Our target was a nuclear transport factor 2 family protein from Candidatus Bathyarchaeota.

This was its sequence: MLSHMELQKIREAVDIYLLAIKTGDYKFFKRAFYPDAVVIYAGENDLKKKVTPIKVFADRIKERHESGTDSEEIPLEVTTSYVGGVANVRLDFKLKIGEKTLYGTDYLNLVKHDNQWKISQKIYDVTRTE

And this was the starting nanobody: EVQLQESGGGLVQAGGSLRLSCAASGRTFRLKDMGWFRQAPGKEREFVAEISSSGGYTYYADSVKGRFTISRDNAKNTVYLQMNSLKPEDTAVYYCAASDFLIPDEEYWGQGTQVTVSS

Folding the sequences together gives this model.
């Protein structure tokens, strides 16, 4: 029962993250992420930053939506583990961006504070592009 | 797809200035991050500067900070590199590059323009 409640709270944080990607709206980024959170890209690309502060990441997602190009991250498999106030979510995803589709994996590290789970780190790679 | 063409390279004396331009084609230029890289003979290509699609974020290699300025004009589909206080070690082929913030396999490169700084 207690583990079901915690898993549900963690899933709600992930769902808010997915809304942030879908909408580009700052309010969802602020609900899903700590203000000092970072997004870390694991792939090799000379022009992509390895580490991006969440504010910059949110700005860039918002800019994409304002340009008329939608993005939506669709979970294919979700695996959650937690101990005390620390959680990890593996999210295998399909990401639709305009006419392109990306496949990859997010590792979302979450920390509980004041009875709320928020993401402190998103680490991801893209393994296939269509 | 995006095609990139650099211009503005040449021979300049140490302490001088050059302005490089990179003309881009493609409807999605405004969505692309733009950067400059350089490669000296016998060395690996190295990062010089980058500007985000909106122009709101710029990044520089430590070796060029304070001397080089990257800028973009999205109406003209052009990115610029203003290079001041040039040194002989700035001698290289300079490449313009474009990428997408989210789509990692969209990476485009120009053919390069030679910059030679003589003492």
């Amino acid at each position: 029962m207690l583990s079901h409640m915690e898993l549900q709270k963690i899933r709600e944080a992930v769902d808010i993250y997915l809304l942030a990607i879908k909408t580009g709206d700052y309010k969802f980024f602020k609900r899903a992420f700590y203000p000092d959170a970072v997004v870390i890209y694991a792939g090799e690309n000379d022009l992509k930053k390895k580490v991006t502060p969440i504010k910059v990441f949110a700005d860039r997602i918002k800019e994409r939506h304002e340009s008329g190009t939608d993005s939506e991250e669709i979970p294919l498999e979700v695996t959650t583990s937690y101990v005390g106030g620390v959680a990890n979510v593996r999210l295998d995803f399909k990401l639709k961006i305009g006419e392109k589709t990306l496949y990859g994996t997010d590792y979302l590290n979450l920390v509980k504070h004041d009875n709320q789970w928020k993401i402190s780190q998103k680490i991801y790679d893209v393994t296939r592009t269509e | 797809e995006v095609q990139l063409q650099e211009s503005g390279g040449g021979l300049v004396q140490a302490g001088g200035s050059l302005r490089l331009s990179c003309a881009a084609s493609g409807r999605t230029f405004r969505l692309k991050d733009m950067g400059w890289f350089r490669q000296a003979p016998g060395k690996e290509r190295e990062f010089v500067a980058e500007i985000s699609s909106s122009g709101g974020y710029t990044y520089y290699a430590d070796s060029v900070k304070g001397r080089f300025t990257i800028s973009r004009d999205n109406a003209k589909n052009t990115v610029y590199l203003q290079m001041n206080s040039l040194k002989p070690e700035d001698t290289a082929v300079y490449y313009c590059a474009a990428s997408d913030f989210l789509i990692p396999d969209e990476e485009y490169w120009g053919q390069g323009t030679q910059v030679t700084v003589s003492s």

Every structure and binding effect described here came from computation, and none from measurement.

We began with D100N in CDR3, where the binder's aspartate formed a salt bridge with target R64. Predicted binding was much weaker, and the variant could not be placed reliably on the target. Asparagine has nearly the shape of aspartate but no charge, so the missing charge was the likely cause.

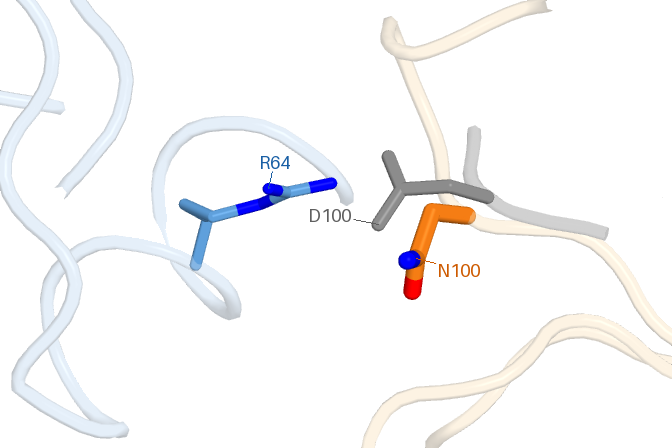
D100N is shown beside target R64, with the old side chain in gray, the new one in orange and the target in blue. Only one of the repeated predictions is pictured each time, with dashes for its possible hydrogen bonds; only those that persist from model to model count as bonds in the text.

Round two, again from the starting design, was S52N/F101W/L102V/D105I. In CDR2, S52 grazed target R60. In CDR3, F101 lay against target F57 and R60 and made a backbone hydrogen bond to K48, while binder L102 touched target I61, R64 and I97, and binder D105 met target T129. The set came out far behind in the prediction, with no dependable binding position. Reshaping two neighbouring hydrophobic residues may have spoiled the fit, but no single substitution could be blamed.

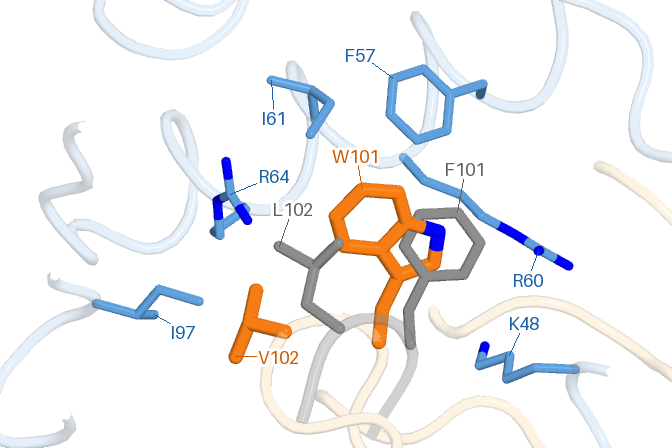
F101W and L102V are shown with target K48, F57, R60, I61, R64 and I97.

Next came D33F/Y59D/A98M/E107S. D33 in CDR1 paired with target R60, and Y59 in CDR2 rested on target K49. In CDR3, A98 brushed target L47, and E107 skimmed target N45, D46 and L47. The modelled interface deteriorated sharply, leaving no trustworthy arrangement. Losing the salt bridge to R60 was one plausible contributor.

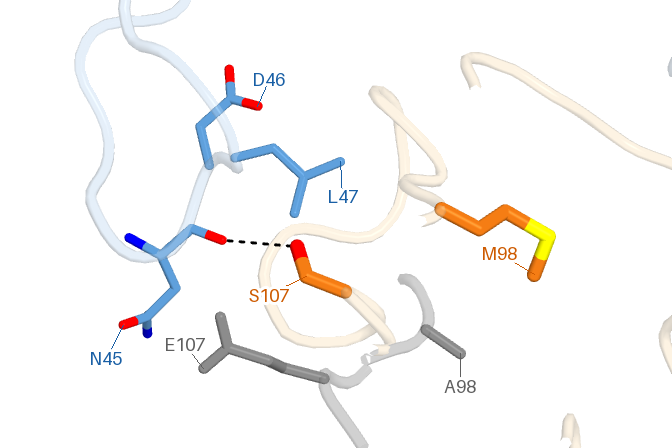
E107S and A98M appear near target N45, D46 and L47.

Round four was I103V, at a CDR3 residue touching the target's I97, K100 and L102. Predicted binding was reduced. Of those partners, valine kept only target L102. Binder F101 and L102 gained some packing, but contacts with target L47 and K49 were lost elsewhere, suggesting that the shorter side chain let the binder settle differently.

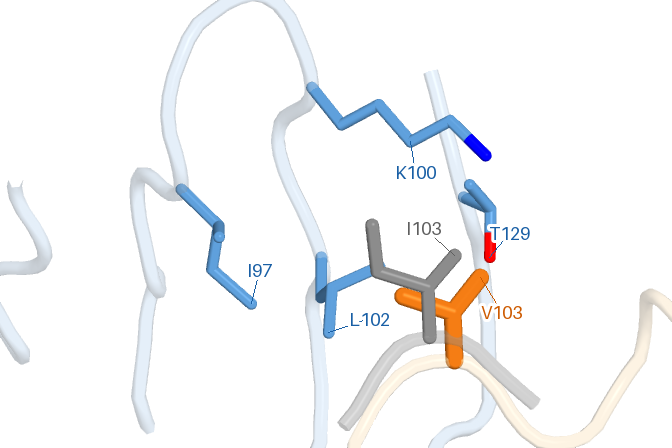
I103V is shown with target I97, K100, L102 and T129.

Then came F101L, replacing the ring that lay against target F57 and R60. This was predicted to be severely damaging, and no convincing complex emerged. Leucine is hydrophobic too, but it probably could not replace a flat aromatic face next to a phenylalanine and an arginine.

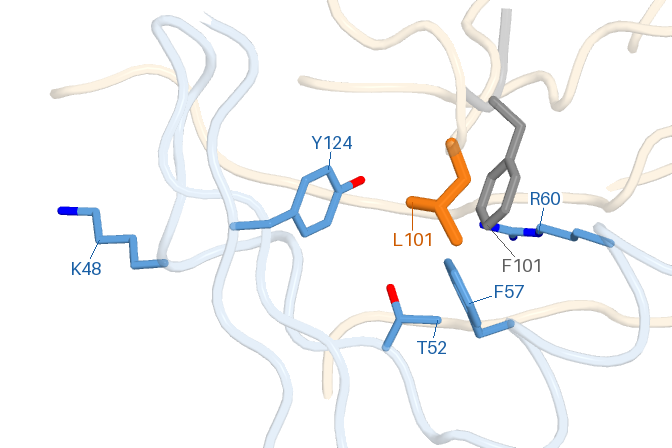
F101L is shown among target K48, T52, F57, R60 and Y124.

Round six was I103W/D105S/E106W/E107W, all in CDR3. I103 touched target I97, K100 and L102, D105 met target T129, E106 formed a salt bridge with target K100, and E107 skimmed the target loop around D46. Predicted binding was far weaker. The binder found no reliable position, perhaps because three tryptophans added too much bulk just as three negative charges disappeared.

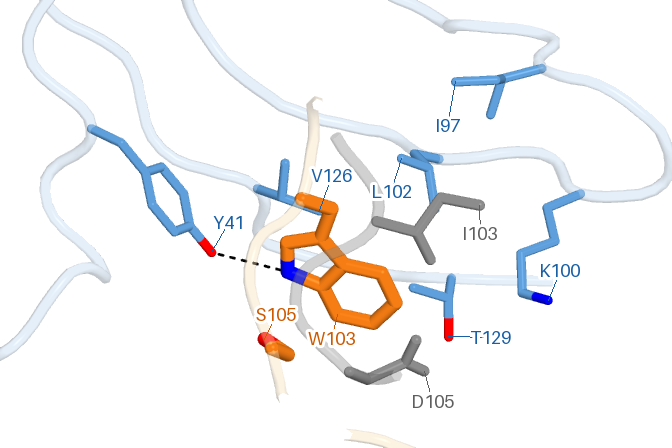
I103W and D105S appear with target Y41, I97, K100, L102, V126 and T129.

With D100G, we returned to the partner of target R64. The variant came out far behind in the prediction, and its placement was uncertain. Glycine offers no charge, and it may also have loosened the loop.

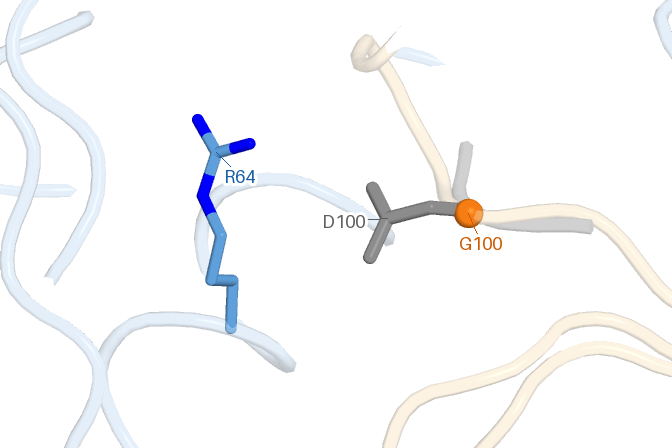
D100G is shown beside target R64.

Round eight was F101P, at the residue that packed against target F57 and R60 and hydrogen-bonded to K48 through the backbone. Predicted binding was greatly reduced, with no clear bound structure. Like leucine, proline lacks the aromatic ring, and its constrained backbone may have added to the cost.

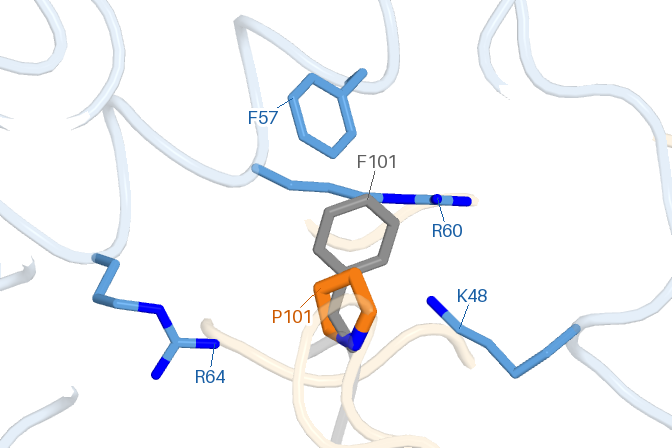
F101P is shown with target K48, F57, R60 and R64.

In CDR2, Y57P replaced a tyrosine that leaned on target V56 and hydrogen-bonded to target D59. The modelled interface deteriorated badly, and the variant could not be positioned with confidence. Proline presumably gave up both interactions and may have distorted the loop.

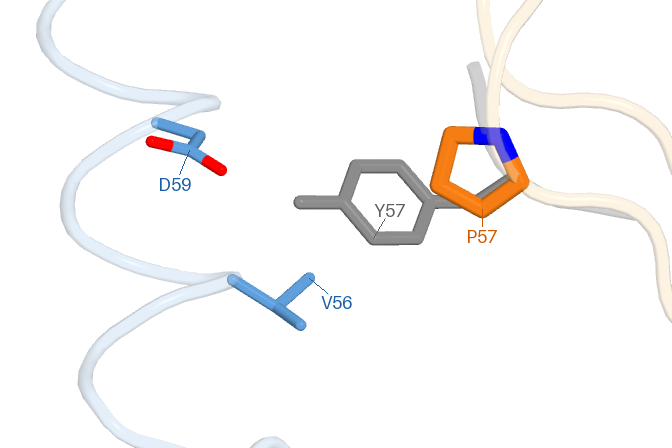
Y57P, laid onto the earlier design's pose, is shown with target V56 and D59.

Round ten, Y59W, enlarged the CDR2 ring resting on target K49. Predicted binding was weaker. The tryptophan kept K49 and also reached target V56, while binder F101 picked up target I61, so the contacts did not explain the loss. The starting design remained the baseline.

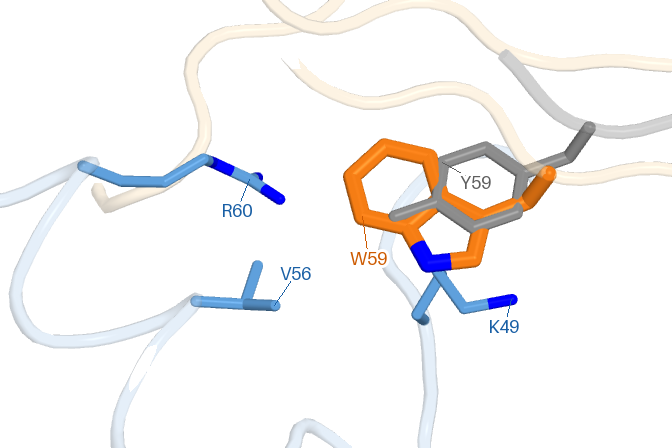
Y59W appears with target K49, V56 and R60.

Round eleven was G56K, at a CDR2 glycine with no persistent target contact. Predicted binding was much stronger, and this became the baseline. The lysine formed a salt bridge with target D59, on the helix already held by binder Y57. The gain probably came from adding a complementary charge where no existing contact had to be sacrificed.

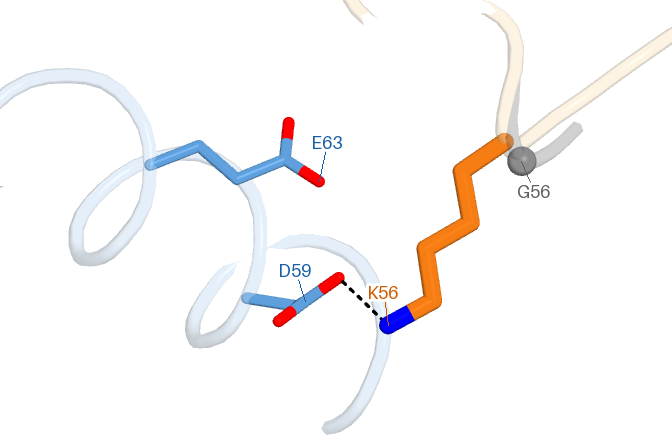
G56K is shown with target D59 and E63.

On that baseline, D100Q put a longer, neutral amide in place of the aspartate paired with target R64. It was predicted to be highly damaging. The complex could still be modelled, but the salt bridge was gone. Q100 made a backbone hydrogen bond to target K48 while binder F101 lost its own, and packing on target I61 by binder L102 and on target L47 by binder E107 also disappeared. Although F101 now reached I61, all three uncharged replacements at position 100 had fared poorly, which pointed to a need for the charge.

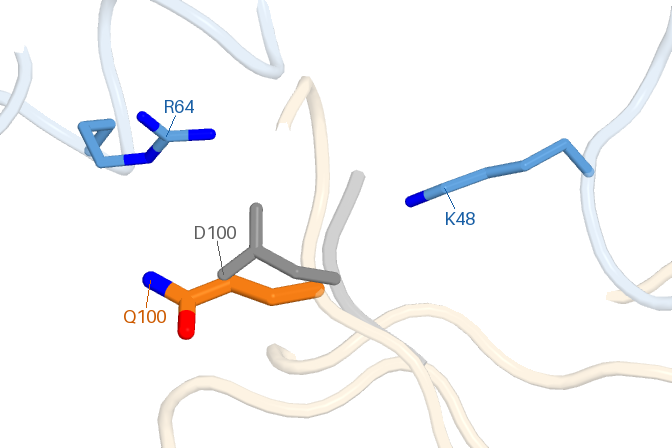
D100Q is shown with target K48 and R64.

Round thirteen combined S52Q/A98L/L102W/P104I. S52 and A98 only brushed target R60 and L47, respectively. Binder L102 sat against target I61, R64 and I97, while P104 in CDR3 touched target Y41, K48 and V126 and made a backbone hydrogen bond to N45. The combination came out far behind in the prediction, without a credible binding geometry. Crowding by tryptophan or the loss of proline's rigidity could have contributed, though neither was tested alone.

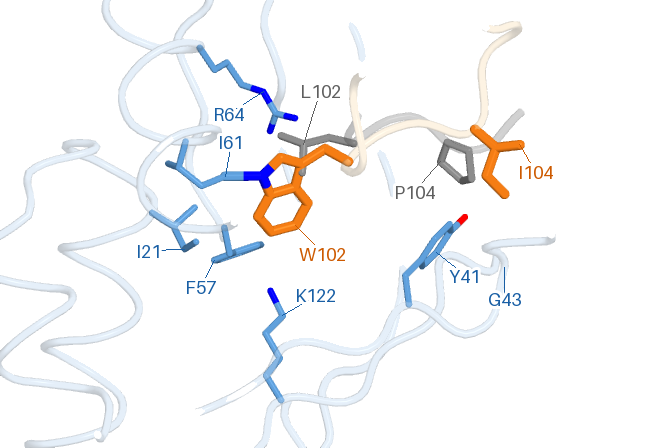
L102W and P104I appear with target residues including Y41, F57, I61 and R64.

Next was S54R/Y57A/L102T/E106D. In CDR2, S54 hydrogen-bonded to target E63, and Y57 covered target V56, D59 and R60. In CDR3, L102 touched target I61, R64 and I97, and E106 paired with target K100. Predicted binding was sharply reduced, and no reliable complex was found. Stripping nonpolar surface from two loops at once was a possible reason.

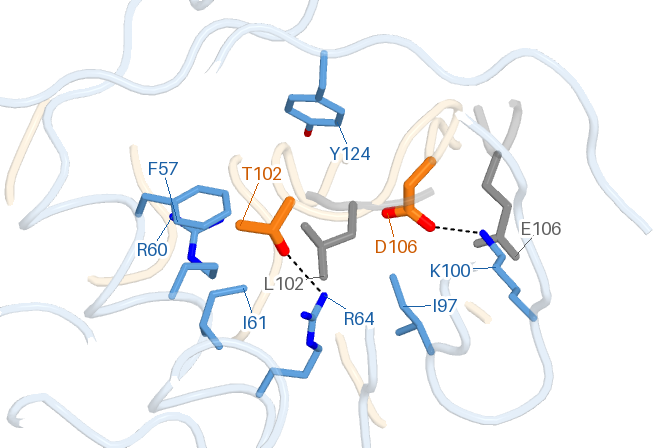
L102T and E106D are shown with target residues including I61, R64, I97 and K100.

Round fifteen repeated I103V, now with G56K present. The isoleucine again touched target I97, K100 and L102. This time the modelled interface improved, and the valine joined the baseline. It kept target K100 and L102 but let go of I97. Elsewhere, binder L31, F37 and E50 gained packing on target R64, D46 and L47, respectively, while binder D105 lost its packing on target T129, and binder E107 and W109 lost theirs on target L47. These shifts did not clearly explain the reversal from round four, but the substitution's effect apparently depended on its background.

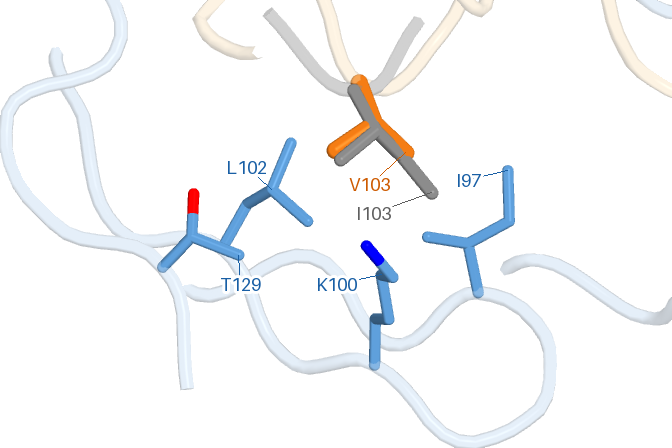
I103V appears with target I97, K100, L102 and T129.

Round sixteen was R30S/M34V/E50L/D105S. In CDR1, R30 had no lasting target contact and M34 grazed target L47. E50 in CDR2 touched target L47 and formed a salt bridge with K49, while D105 in CDR3 hydrogen-bonded to target T129. The set was predicted to be advantageous and was kept. L50 gave up the salt bridge but still lay against target L47, S105 preserved the hydrogen bond, and S30 and V34 stayed peripheral. A leucine may have been a better neighbour for another leucine, but the credit belonged to the group.

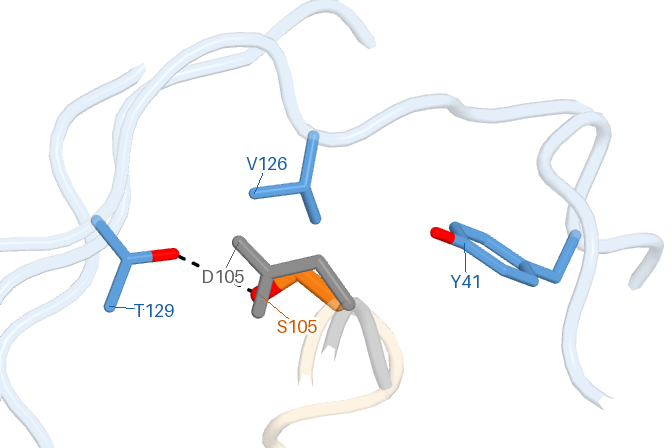
D105S is shown with target Y41, V126 and T129.

The best design therefore carried R30S/M34V/E50L/G56K/I103V/D105S. Its predicted binding was much stronger than at the start, and its interface was modelled with confidence.

This was its sequence: EVQLQESGGGLVQAGGSLRLSCAASGRTFSLKDVGWFRQAPGKEREFVALISSSGKYTYYADSVKGRFTISRDNAKNTVYLQMNSLKPEDTAVYYCAASDFLVPSEEYWGQGTQVTVSS

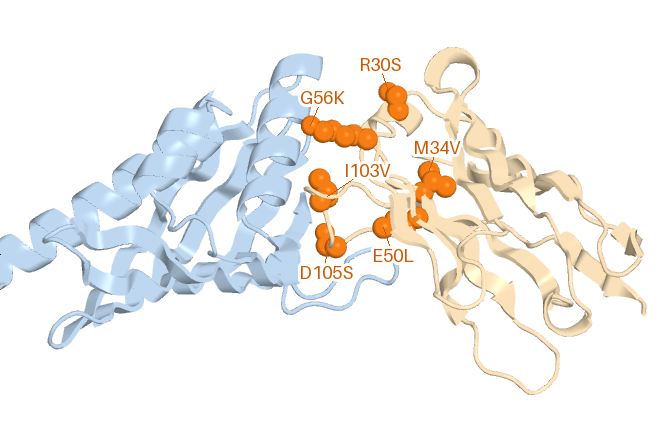
The whole final complex is shown with the target in pale blue, the binder in pale orange and the side chains that differ from the start as orange spheres.

So what did this target want from a binder? The predictions favored complementary charges along its helix: binder K56 for target D59, binder D100 for target R64 and, though never tested alone, binder D33 for target R60. They also favored aromatic rings at binder Y57 and F101, against target V56 and F57.

Other preferences rested on grouped substitutions and were less certain. These were a leucine at binder 102 for target I61 and I97, a proline at 104 for target Y41 and V126, and a glutamate at 106 for target K100. A leucine at binder 50 and a small hydrogen-bonding residue at 105 fitted the best design, while valine at 103 was favored only once K56 was present.

The predictions argued against neutralizing binder D100, removing the ring at 101, putting proline at 57, enlarging Y59 to tryptophan, or making several CDR3 changes at once that included bulky residues. They favored keeping that core intact and adding an opposite charge from a free position beside it.